Designing a nanobody against a pyridoxamine 5'-phosphate oxidase family protein

The starting design was a nanobody that lay against its target, a pyridoxamine 5'-phosphate oxidase family protein, using framework residues as well as all three CDR loops. All structures and binding outcomes here were computed by prediction, and none was measured. Residues are numbered sequentially along each chain, without an antibody numbering scheme.

Target sequence: MNELAKEILDTVEVGALATVNADRTPLVTPLHFARLDDSIIWISEPTARHSVNAFRSGKAEFVVWDDKKRAVFLKTNVAEVSESEKEAAMAAYKKKLPSFMPRCQNPQLYVAPIGKLDEKTTTGNWLHFIA

Starting nanobody: DVQLQASGGGSVQAGGSLRLSCVASQNVSSFSWSGWYRQVPGSQRERVALIGPDVIAYAGSVEGRFTISRDNAKNSIYLQMNNLKPEDSAVYYCRAYLGRDYWGQGTQVTVSS

In CDR1, Ser32 hydrogen-bonded to target Asn106, and Trp33 rested on target Pro46. The CDR2 residues Leu50, Val55, Ala57 and Ala59 covered a largely nonpolar target patch of Pro46, Thr47, Val52 and Phe55. From the framework, Tyr37 hydrogen-bonded to target Glu80, Arg47 lay against target Phe55 and Glu80, Gln44 met target Ser82, and Gly60 and Glu63 engaged target Arg56. In CDR3, Tyr97 touched target Asn106, and Asp101 formed a salt bridge with target Lys86. Arg95 of the same loop paired with target Glu80 and hydrogen-bonded to target Gln108, while sitting near the positive charge of Lys86.

1. The double change L50H/Y97N ranked far worse than the starting design. Binder Leu50 had touched target Pro46 and Phe55, and binder Tyr97 had leaned on target Asn106, but the variant could not be placed reliably. A polar histidine may have suited the nonpolar patch poorly, or the shorter asparagine may have lost contact; the two effects could not be separated.

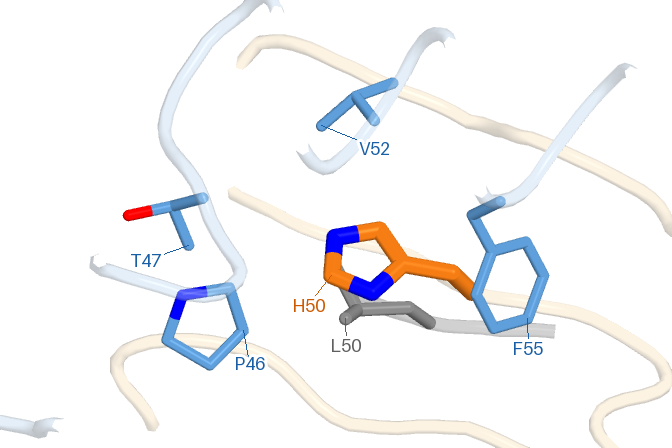
L50H is shown with the old side chain in gray, the new one in orange, and target Pro46, Thr47, Val52 and Phe55 in blue. Here and below, any dashes link polar atoms that lie close in one sampled model; the text goes by what most predictions agree on, which may be fewer bonds.

2. With S32I in CDR1, predicted binding was weaker. Isoleucine still touched target Asn106 but had no hydroxyl to keep the serine's hydrogen bond. Elsewhere, binder Ala57 left target Val52, and binder Arg47 gained a hydrogen bond to the backbone of target Phe55. The bulkier, branched side chain may have nudged the fit.

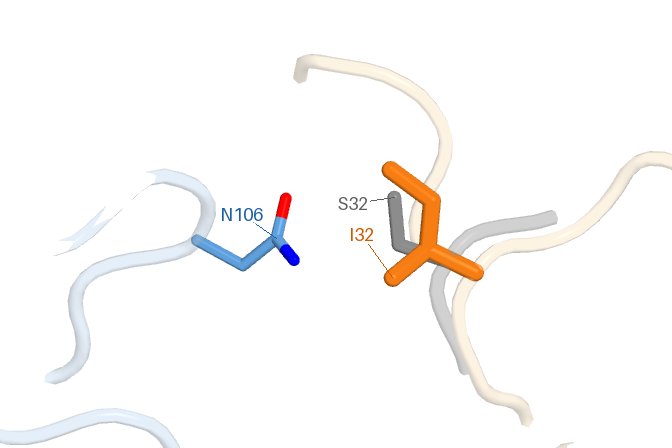
S32I is shown beside target Asn106.

3. R95V in CDR3 was predicted to destabilize the complex. The arginine had reached target Glu80 and Gln108, and a short, nonpolar valine could supply neither the salt bridge nor the hydrogen bond. This explanation remained tentative, because the variant's position on the target was uncertain.

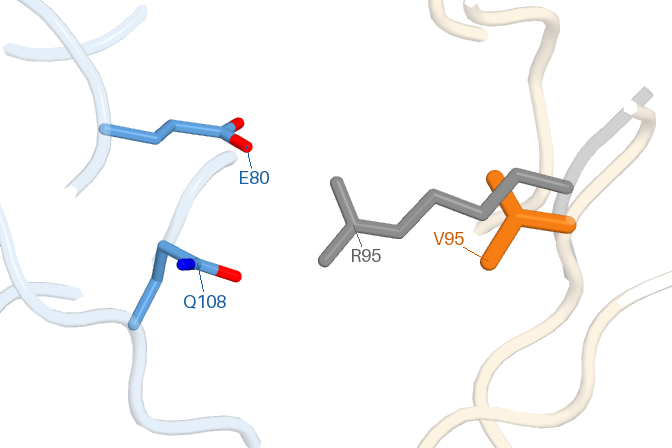
R95V is shown with target Glu80 and Gln108.

4. The modelled interface improved with W33Y, which became the running best. This CDR1 tyrosine kept the tryptophan's contact with target Pro46 and also reached target Asn106. Binder Ser32 settled against Asn106 too, and binder Arg47 hydrogen-bonded to the backbone of target Phe55. The smaller ring probably fitted better between the two target loops, although binder Ala57 lost target Val52 and binder Asp101 came near the like charge of target Glu83.

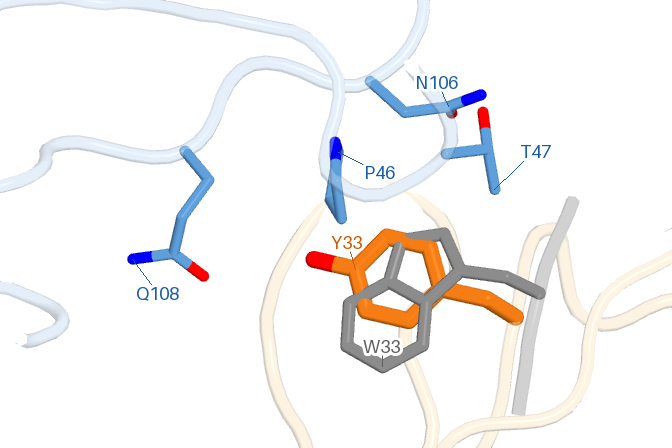
W33Y is shown among target Pro46, Thr47, Asn106 and Gln108.

5. R100S ranked worse than the running best. Neither side chain at this CDR3 position touched the target consistently, so direct contacts did not explain the result. Binder Leu50 did lose its contact with target Pro46, which hinted at an indirect effect.

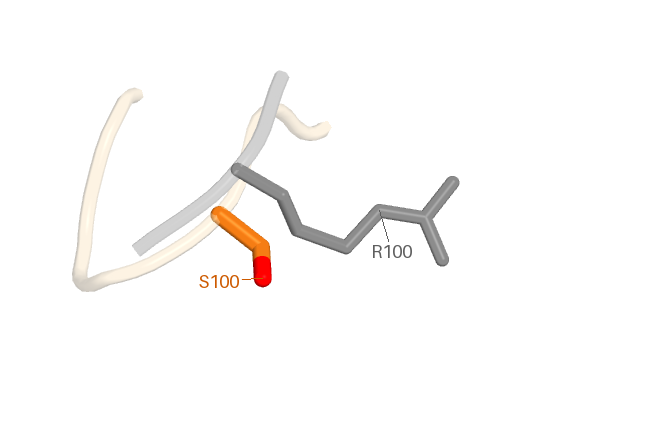
R100S is shown with no target residue near enough to draw.

6. G52S/Y97R was expected to enhance affinity, and both changes joined W33Y in the running best. Ser52 in CDR2 only grazed target Thr47. Arg97 in CDR3 stayed against target Asn106 and added a hydrogen bond to the backbone of target Pro107, whose carbonyl is a natural partner for a long donor side chain. Binder Ser32 lost its packing with Asn106, as did binder Leu50 with target Pro46. The new bond was a plausible source of the gain, but this trial isolated neither change.

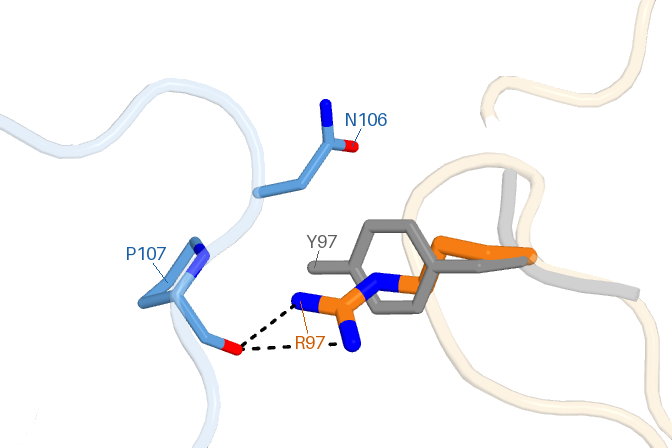
Y97R is shown with target Asn106 and Pro107.

7. Predicted binding was much weaker after S32T/A57E. Binder Ser32 had hydrogen-bonded to target Asn106, and binder Ala57 had by now come to lie on target Phe55. No dependable arrangement emerged for the variant. A carboxylate beside an aromatic face could have been costly, as could threonine's extra methyl group.

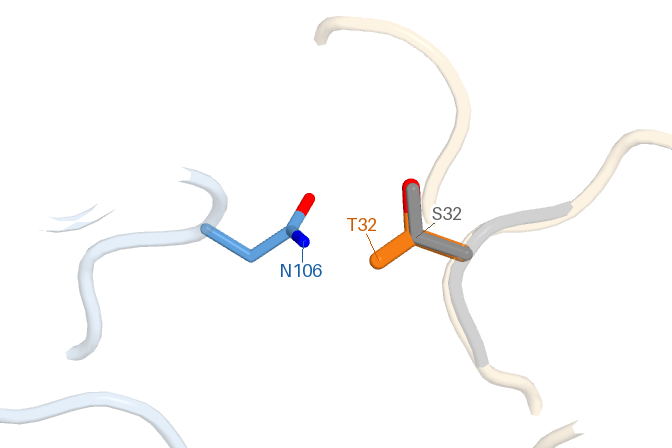
S32T is shown near target Asn106, with the variant laid onto the earlier design's pose.

8. The modelled interface deteriorated sharply with R97S/D101G, both in CDR3. Ser97 hydrogen-bonded to target Asn106 but no longer reached the backbone of target Pro107, and Gly101 gave up the salt bridge to target Lys86. Other contacts shifted too: binder Arg47 replaced Arg95 as the salt-bridge partner of target Glu80, and binder Leu50 left target Phe55. Trimming both side chains may have loosened the loop's hold.

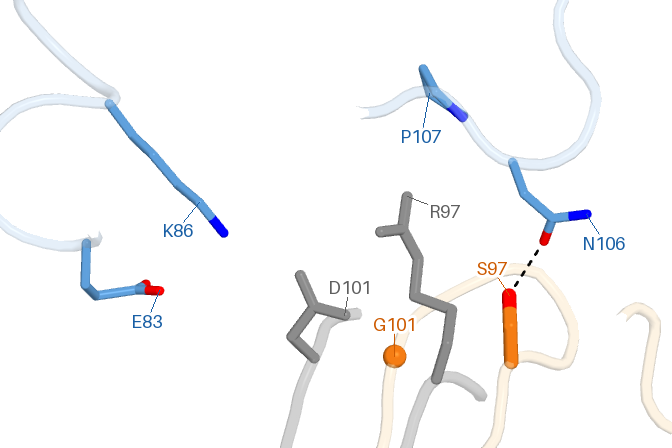
R97S and D101G are shown with target Glu83, Lys86, Asn106 and Pro107.

9. Y33M/D101Q ranked far below the running best. Binder Met33 still met target Pro46, but the neutral Gln101 merely brushed target Glu83, Lys86 and Gln108, and binder Trp103 lost a hydrogen bond to Glu83. The cost may have come from losing the Lys86 salt bridge, from losing a flat ring against the proline, or from both.

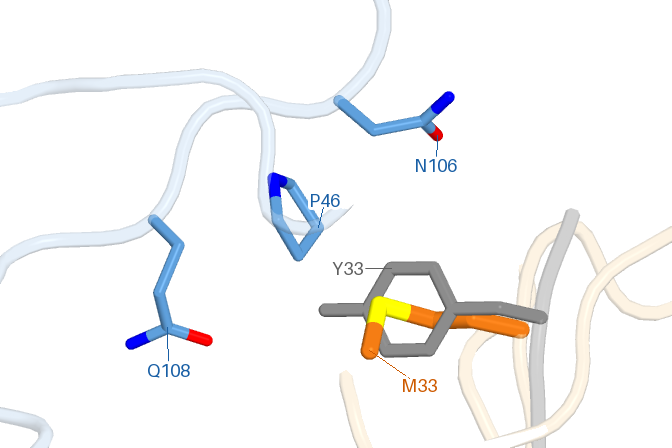
Y33M is shown with target Pro46, Asn106 and Gln108.

10. S52Y/R95K was expected to reduce affinity greatly. Binder Ser52 had sat at the edge of target Thr47, where a tyrosine might have been crowded. Lysine kept the charge of binder Arg95 but lacked the guanidinium group suited to bridging target Glu80 and Gln108. Without a trustworthy model of the complex, neither idea could be checked.

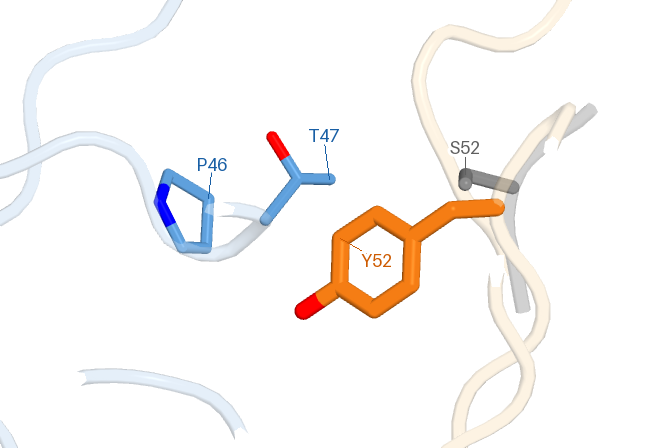
S52Y is shown beside target Pro46 and Thr47.

11. Y58F in CDR2 gave weaker predicted binding. Both rings made only glancing contact with target Phe55 and Arg56, so the contacts did not reveal why removing the hydroxyl mattered.

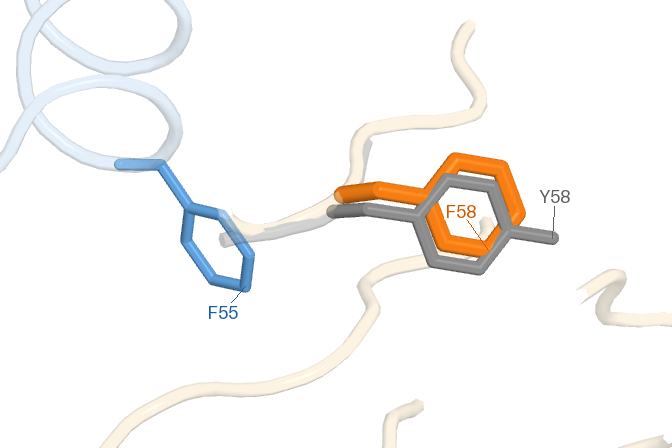
Y58F is shown next to target Phe55.

12. S32T/L50R was predicted to destabilize the complex severely. Binder Ser32 had bonded to target Asn106 and binder Leu50 had rested on target Phe55, whereas the variant found no convincing placement. Putting a long, charged arginine into the nonpolar patch was a plausible cause, though threonine had also featured in the poor result of trial 7.

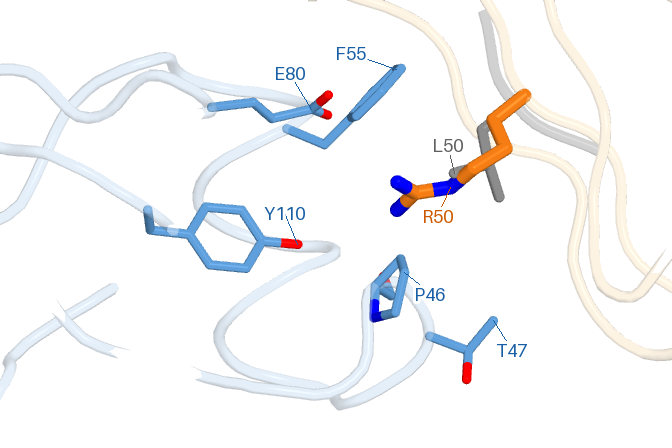
L50R is shown with target Pro46, Thr47, Phe55, Glu80 and Tyr110, with the variant laid onto the earlier design's pose.

13. S32N left predicted binding about unchanged, and the running best kept its serine. Asparagine touched target Asn106 without the hydrogen bond, and binder Trp103 lost its bond to target Glu83. Neither bond therefore seemed essential, and isoleucine's earlier penalty more likely reflected its branching or nonpolar character.

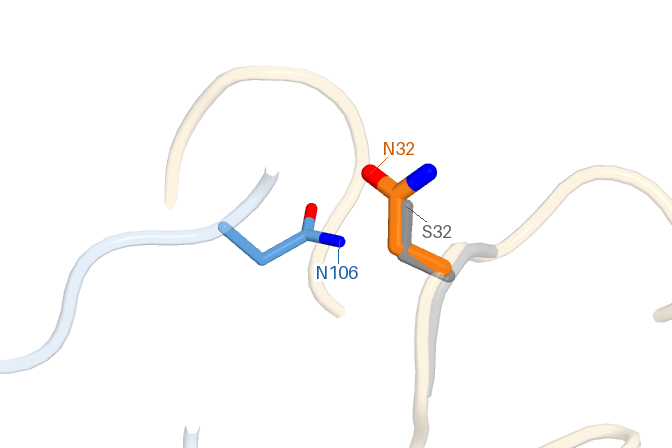
S32N is shown beside target Asn106.

14. With R97Q, the design ranked worse. Glutamine scarcely reached target Asn106 and made no bond to the backbone of target Pro107. As a single change, it supported the idea that arginine's reach, and perhaps its charge, mattered at this CDR3 position.

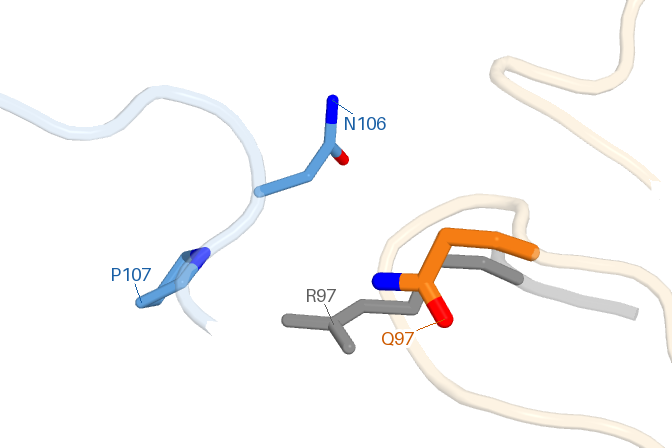
R97Q is shown with target Asn106 and Pro107.

15. R95H was predicted to stabilize the complex and became the running best. The histidine made no lasting target contact, giving up the bonds to target Glu80 and Gln108 but also the like-charge approach to target Lys86. Binder Arg47 took over the Glu80 salt bridge, binder Gln44 met target Ser82, and binder Leu50 moved from target Phe55 to Pro46. Binder Arg47 and Arg97 lost their bonds to the target backbone. Reduced repulsion may have helped, yet valine had also removed the charge and ranked worse, so histidine's shape or polarity, or the changes adopted since, probably mattered too.

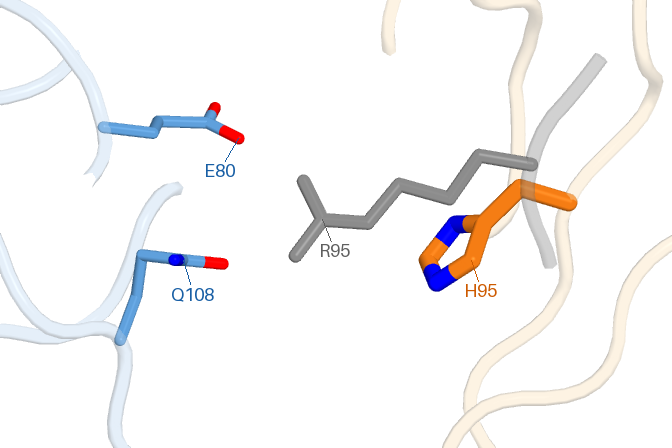
R95H is shown with target Glu80 and Gln108.

The best design overall carried W33Y/G52S/R95H/Y97R. It ranked far better than the start, and its interface was predicted with confidence.

Final nanobody: DVQLQASGGGSVQAGGSLRLSCVASQNVSSFSYSGWYRQVPGSQRERVALISPDVIAYAGSVEGRFTISRDNAKNSIYLQMNNLKPEDSAVYYCHARLGRDYWGQGTQVTVSS

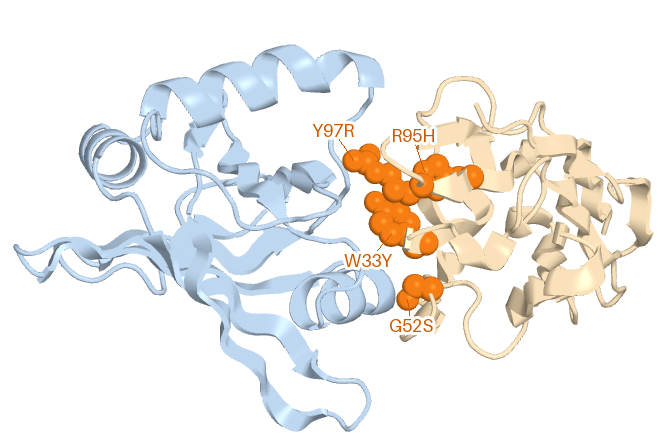
The whole final complex is shown with the target in pale blue, the binder in pale orange, and side chains that differ from the start as orange spheres.

The predictions favored a binder that gathered polar side chains around target Asn106. Tyrosine at binder position 33 spanned that residue and target Pro46 and Thr47, while arginine at 97 ended up both touching and hydrogen-bonding to Asn106. Position 32 accepted serine or asparagine. Nonpolar binder residues at 50, 55, 57 and 59 covered the patch around target Val52 and Phe55. Framework Tyr37 and Arg47 held target Glu80, and Gly60 and Glu63 met target Arg56, though these were never varied. In this setting, histidine was preferred to arginine at binder position 95.

The predictions disfavored isoleucine at binder position 32, valine at 95 and glutamine at 97, as well as Y58F and R100S, despite the scant target contact at those two sites. Paired changes gave less certain grounds to avoid threonine at 32, methionine at 33, polar or charged residues at 50 and 57, a bulky ring at 52, lysine at 95, and the removal of Asp101.